# A nanobody against a Planctomycetota carrier domain

The starting design was a nanobody modelled against a largely helical face of a carrier domain-containing protein from Planctomycetota. Every effect on binding described here comes from computation, as does every structure, and none was measured.

Target sequence: MSNQVIDASTILSWLQNRISQELGCTVDEVDFDQPLDLLGLDSVSLLWIAGELAEWLKIEITTSMVFEDTSLPVLSQKTYALYVASNSAT

Starting nanobody, numbered sequentially along the chain: EVQLVESGGGLVQAGGSLRLFCAASGFTIIGSQLAWLRQAPGKRREWVALITPSGVTLYADSVKDRFTISRDNAKNTVSLQMNSLKPEDTAIYFCARRDPSRDDLWGQGTQVTVSS

Modelled complex:
Amino acid sequence: MSNQVIDASTILSWLQNRISQELGCTVDEVDFDQPLDLLGLDSVSLLWIAGELAEWLKIEITTSMVFEDTSLPVLSQKTYALYVASNSAT
Amino acid sequence: EVQLVESGGGLVQAGGSLRLFCAASGFTIIGSQLAWLRQAPGKRREWVALITPSGVTLYADSVKDRFTISRDNAKNTVSLQMNSLKPEDTAIYFCARRDPSRDDLWGQGTQVTVSS
């Protein structure tokens, strides 16, 4: 059942797990405070993950959100802000 | 036998429009993410646009409001409408897929050349 409350911490947890799966490691093995390009993700993998995030939240994410000098906590906050704005634009 | 084939590339003058097509064979695009990427000579490959299984779109800032990605699940195709083309849009354009199993599939690319 998809009755989950979505906030920045939920998005962060989803991203941590998804990125760990892509890297083939556990969440504990990754320093998520580092910029995303230092985590060992290439730009194609990050694109696919951004698409999964966009599909989940039904939001339009831009490349600058994902590929600028950003960390996972920063990305989760930006994503949540976009999610809130998307839902309030009725 | 599973493949993506791009078409619709060519030479066009700046300010013009072009529509690229990507035909999938050997699999259905339903449930897959589809994307367009491009690579200009001497530059890194950059992604252009992505469309999710439910039709949510993502665009690079450099092409937003000029390019439109669309999917046609019934025809098993994805397309890229490119308007207001600029010389800096000159590149080989690639179609790519990822499905839930995370297998990547790439097309061979189609050349787009925008003359000034």

The nanobody surrounded the target's W48 with Q33, A35, L50, A96, R98 and D104. In CDR2, T52 and S54 hydrogen-bonded to the target's E55, while R98 in CDR3 formed a salt bridge with the target's E22. The nanobody's framework residue W47 lay against the target's L47, T63 and F67.

## CDR2 and the helix carrying W48 and E55

T52R+A96V left predicted binding essentially unchanged. R52 traded a hydrogen bond to the target's E55 for a salt bridge, and V96 reached the target's V44 as well as W48. The nanobody's Q33, however, lost its hydrogen bond to the W48 backbone, so gains and losses may have cancelled. The starting design remained the current lead.

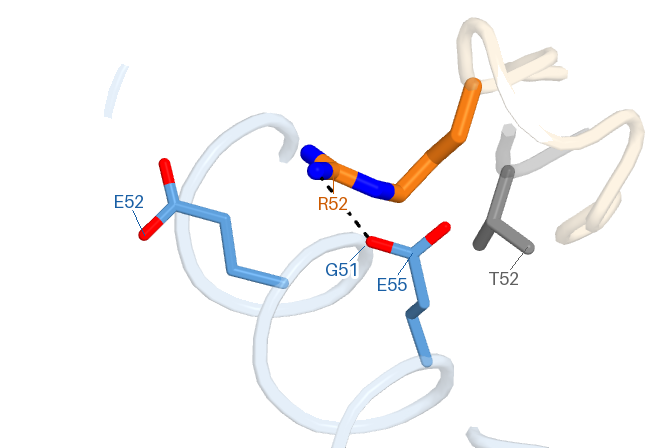
T52R near the target's G51, E52 and E55, with the old side chain in gray, the new one in orange and target residues in blue. Throughout, dashed lines are the polar contacts of just the one model drawn; a bond that most other predictions lack is treated as absent in the text.

L50F+L58Y was predicted to weaken binding and was dropped. L50 had touched the target's L47, W48 and G51, but F50 kept only G51, while Y58 shifted from the target's A50 to A54 and I61. The rigid rings may have fitted less well than leucine.

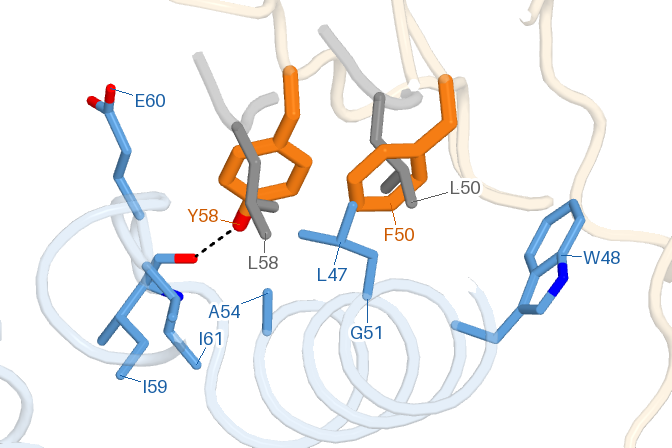
L50F and L58Y with the target's L47, W48, G51, A54 and I61.

## The loop rims, from R18 to E60

V56R+R102H was predicted to strengthen binding. V56 had only grazed the target, whereas R56 lay along its A54 and K58 and formed a salt bridge with E60. H102 rested against the target's R18 and hydrogen-bonded to it, where R102 had made little contact. Adding positive charge near a glutamate and removing it near an arginine could both have helped. This candidate became the current lead.

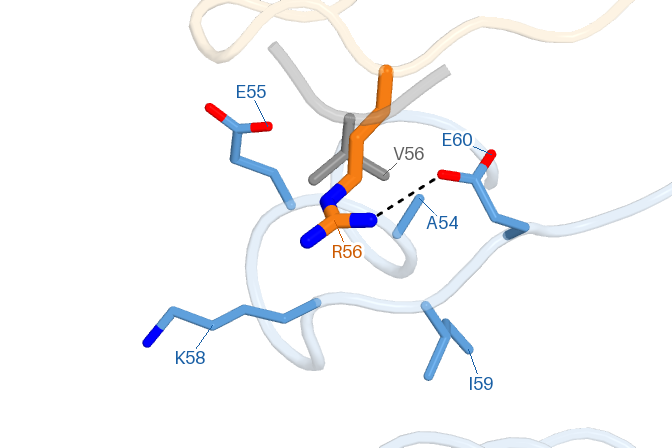
V56R beside the target's A54, E55, K58 and E60.

With Q33I+R56W, predicted binding was reduced, and neither substitution was kept. I33 still touched the target's W48 and G51 but could not make glutamine's hydrogen bond to the backbone. W56 covered the target's K58, I59 and E60 without a salt bridge. The added hydrophobic contact apparently did not repay the lost polar bonds.

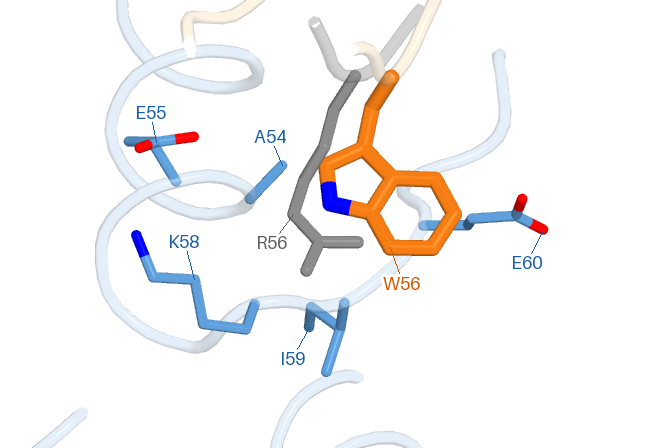
R56W beside the target's K58, I59 and E60.

P53V+D103N was predicted to bind more tightly. V53 touched the target's E55 less than proline had, position 103 had no steady contact before or after, and the nanobody's W47 picked up the target's S43. These contacts do not readily explain the gain, though altered loop shape or one less negative charge facing an acidic target might. The current lead now carried P53V+V56R+R102H+D103N.

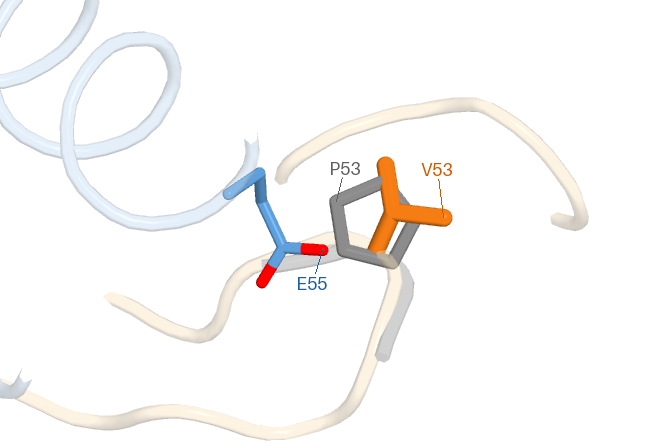
P53V next to the target's E55.

V53P+H102R was predicted to bind more weakly, so the current lead stood. P53 regained contact with the target's E55. H102 had hydrogen-bonded to the target's R18 and E52, whereas R102 formed a salt bridge with E22 but sat close to R18, where like charges may have repelled.

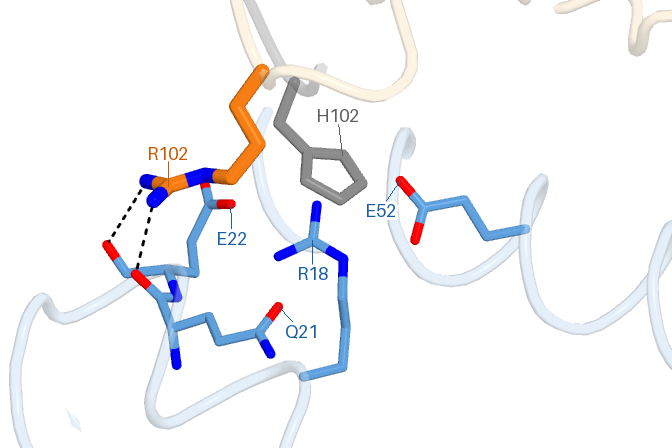
H102R among the target's R18, Q21, E22 and E52.

R56M+R98D was predicted to weaken binding sharply and was discarded. In the current lead, R56 paired with the target's E55, while M56 offered only nonpolar contact with A54, K58 and I59. D98 still touched the target's W48, but lost the salt bridge to E22 and placed a negative charge near E52. Both substitutions plausibly worsened the match to an acidic surface.

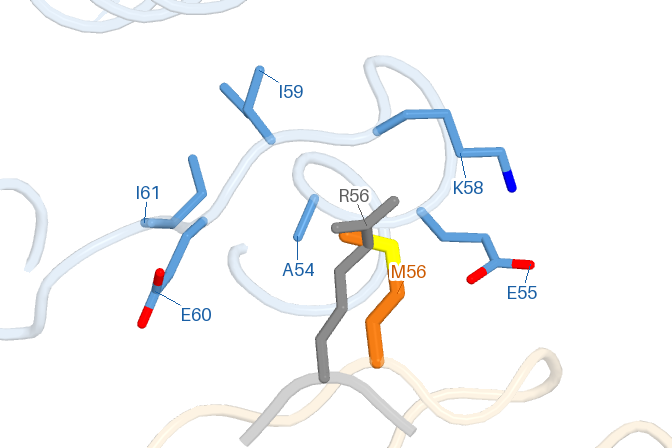
R56M near the target's A54, E55, K58 and I59.

## CDR2 along the stretch from E55 to V66

For S54L+L58E, predicted binding was greatly reduced, leaving the current lead in place. L54 still hydrogen-bonded to the target's E55, though through its backbone. L58 had nestled among the target's I61, T62, T63 and V66, whereas E58 lay against E60 and I61. Despite a new hydrogen bond to the I61 backbone, a carboxylate probably suited this site poorly.

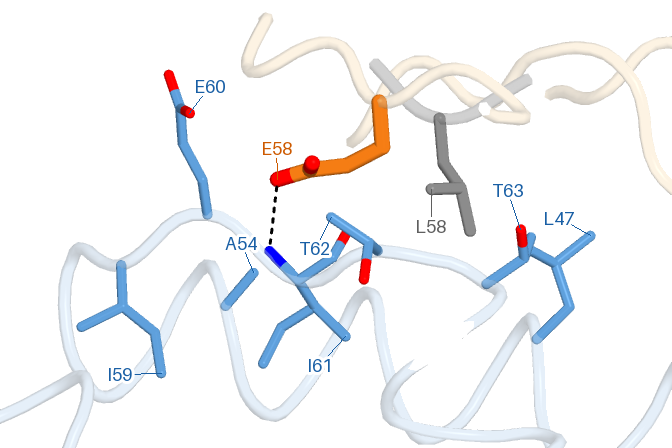
L58E with the target's E60, I61, T62 and T63.

T52V+Y59N made no appreciable difference to predicted binding and was not carried forward. Valine, similar in shape to threonine, kept the contacts with the target's G51 and E55 but lost the hydrogen bond. Position 59 only brushed the target's T63 either way. The T52 hydroxyl seemed dispensable, although a new salt bridge from R56 to the target's E60 may have compensated.

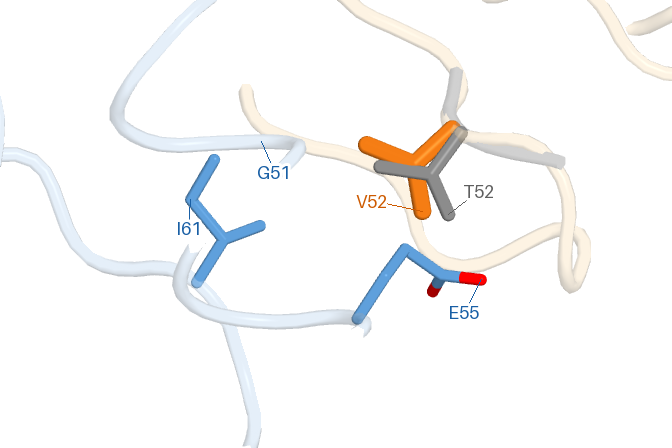
T52V against the target's G51 and E55.

R56V+H102R was predicted to bind more weakly and was set aside. V56 scarcely reached the target, giving up the salt bridge with E55. R102 hydrogen-bonded to the target's Q21 but again crowded R18 with a like charge. Restoring these starting residues supported the value of R56 and H102 as a pair, without separating their effects.

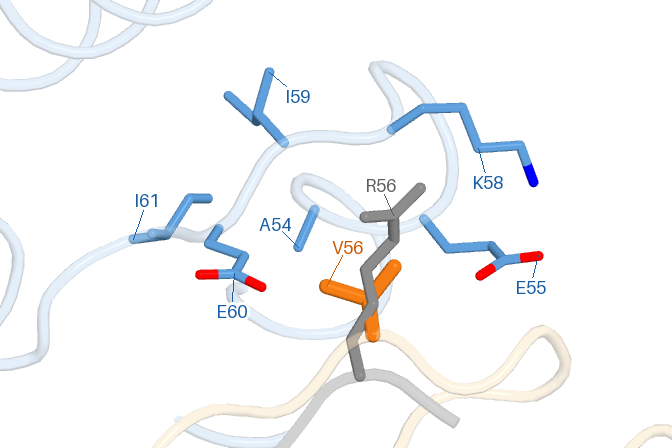
R56V near the target's A54, E55, K58 and I59.

## The W48 pocket and its flanks

L50I+R97W greatly reduced predicted binding and was not kept. I50 touched the target's L47 and W48 just as leucine had, and position 97 stayed at the fringe of W48. The nanobody's R56 lost its salt bridge to the target's E55, but the contacts give no clear account of so large a drop.

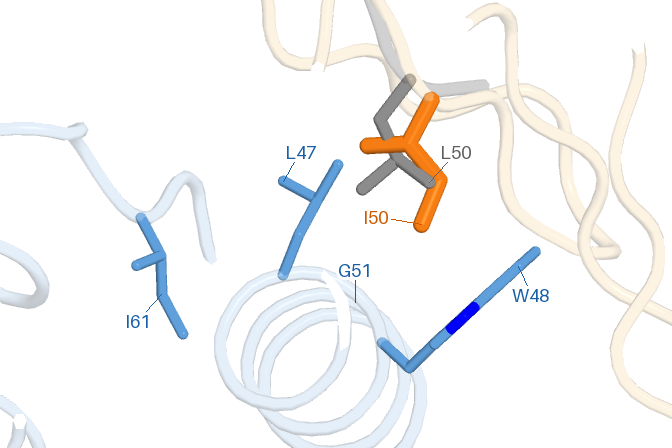
L50I against the target's L47 and W48.

L50K+A96I was predicted to bind far more weakly and was also dropped. Both original side chains had touched the target's W48, and the candidate could not be placed reliably enough to read new contacts. Burying a charge and adding bulk beside the tryptophan are both possible causes.

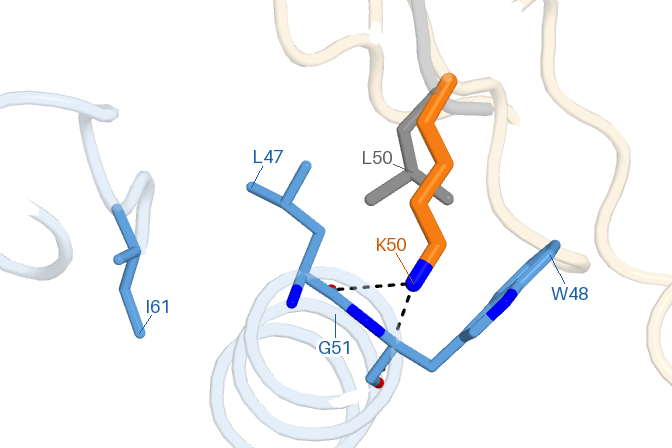
L50K with the target's L47, W48 and G51.

R56I+H102R was predicted to weaken binding, and the current lead held. I56 lay against the target's A54 and K58 but could not pair with E55. R102 remained next to the target's R18 without histidine's hydrogen bonds, so either position could have contributed.

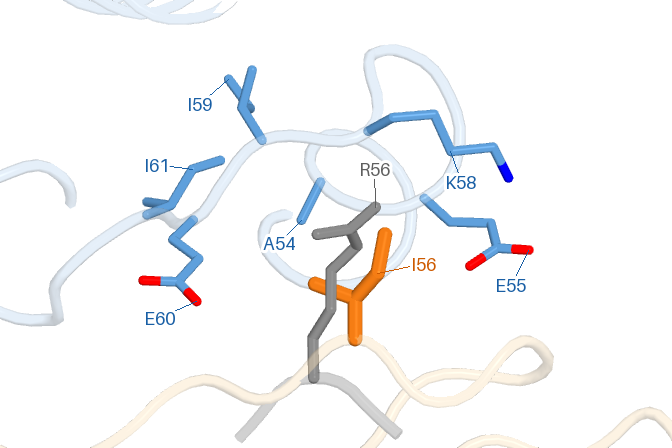
R56I beside the target's A54, E55 and K58.

With S54T+Y59A, predicted binding was reduced, so both were left behind. T54 kept the hydrogen bond to the target's E55, and A59, like tyrosine, hardly met T63. The nanobody's W47 and L58 shifted their contacts, but the cause of the loss remained unclear.

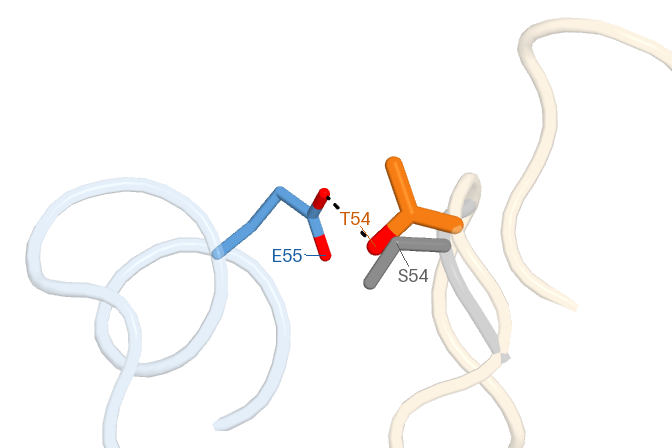
S54T next to the target's E55.

L50Y+D104Y was predicted to weaken binding severely and was discarded. L50 had sat against the target's L47 and W48, with D104 at the edge of W48. No dependable binding pose emerged, so crowding of the pocket by the tyrosines is only a guess.

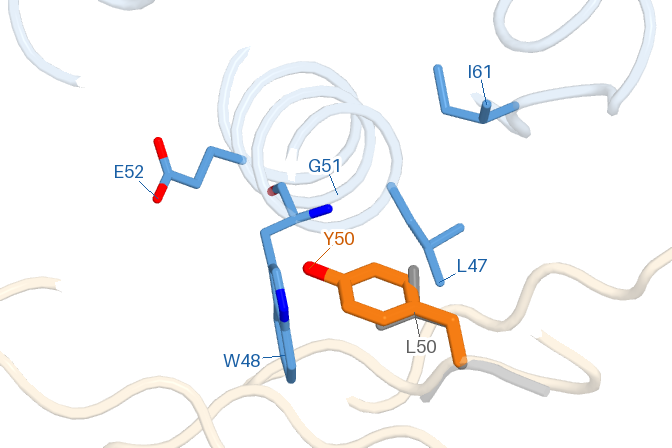
L50Y with the target's L47, W48, G51 and E52.

## The charged residues on either side

R56E+H102A was predicted to bind much more weakly and was not adopted. E56 made little contact and replaced the salt bridge to the target's E55 with a charge likely to be repelled there. A102 had no steady contact, losing the hydrogen bonds to the target's R18 and E52.

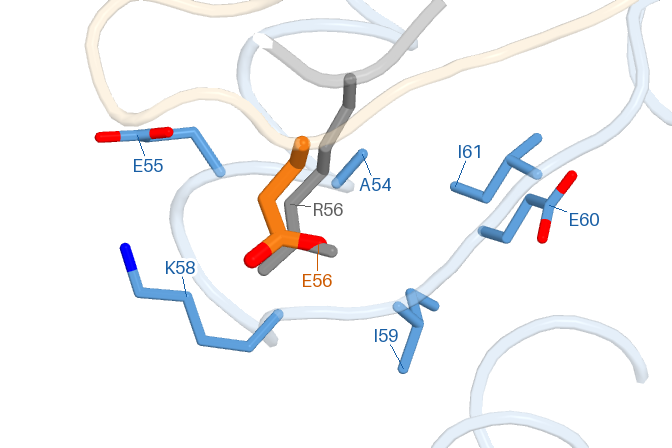
R56E near the target's E55, K58 and E60.

Y59I+R98K sharply reduced predicted binding and was not retained. I59 stayed marginal to the target's T63. K98 still touched the target's W48 and sat near R18, but lost the salt bridge to E22. Arginine's reach and geometry may matter beyond its charge, although Y59I could share the responsibility.

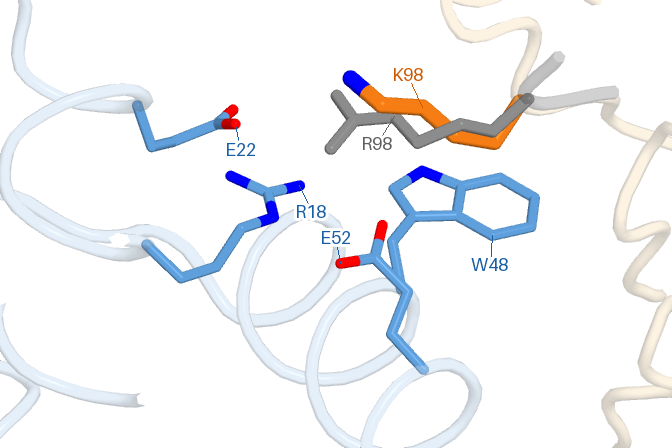
R98K among the target's R18, E22, W48 and E52.

## What this target wants

The best design overall carried P53V+V56R+R102H+D103N. It was predicted to bind far more tightly than the start, with moderate confidence in the modelled interface.

Final nanobody: EVQLVESGGGLVQAGGSLRLFCAASGFTIIGSQLAWLRQAPGKRREWVALITVSGRTLYADSVKDRFTISRDNAKNTVSLQMNSLKPEDTAIYFCARRDPSHNDLWGQGTQVTVSS

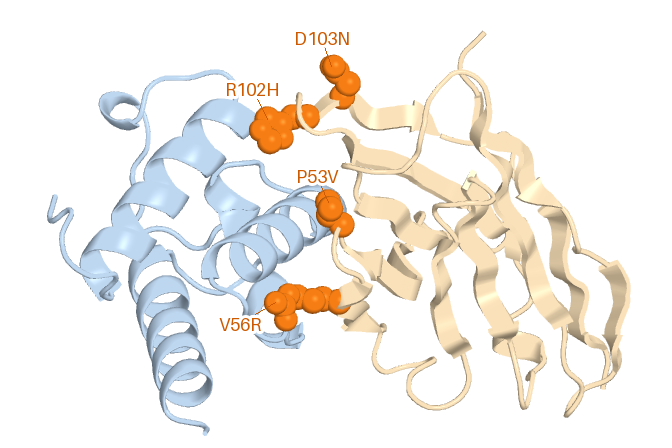
The final complex, with the target in pale blue, the nanobody in pale orange and side chains that differ from the start as orange spheres.

Because substitutions came in pairs, single-position preferences are inferences. The predictions favor a snug pocket around the target's W48, lined by the nanobody's Q33, A35, L50 and a small residue at 96. Every candidate that replaced L50 fared worse. Beside that pocket, they favor hydrophobic cover, with the nanobody's L37 and W106 on the target's V44, W47 on L47 and V66, and L58 along I61 to V66.

At the rims, the predictions favor arginine at nanobody position 56 for the target's E55 or E60, arginine at 98 for E22, and serine at 54 for E55. Histidine suits 102, where it can hydrogen-bond to the target's R18 and E52. V53 and N103 helped together, for uncertain reasons. The choices to avoid are acidic residues at 56, 58 or 98, nonpolar replacements for R56, arginine at 102, and aromatic or charged side chains at 50.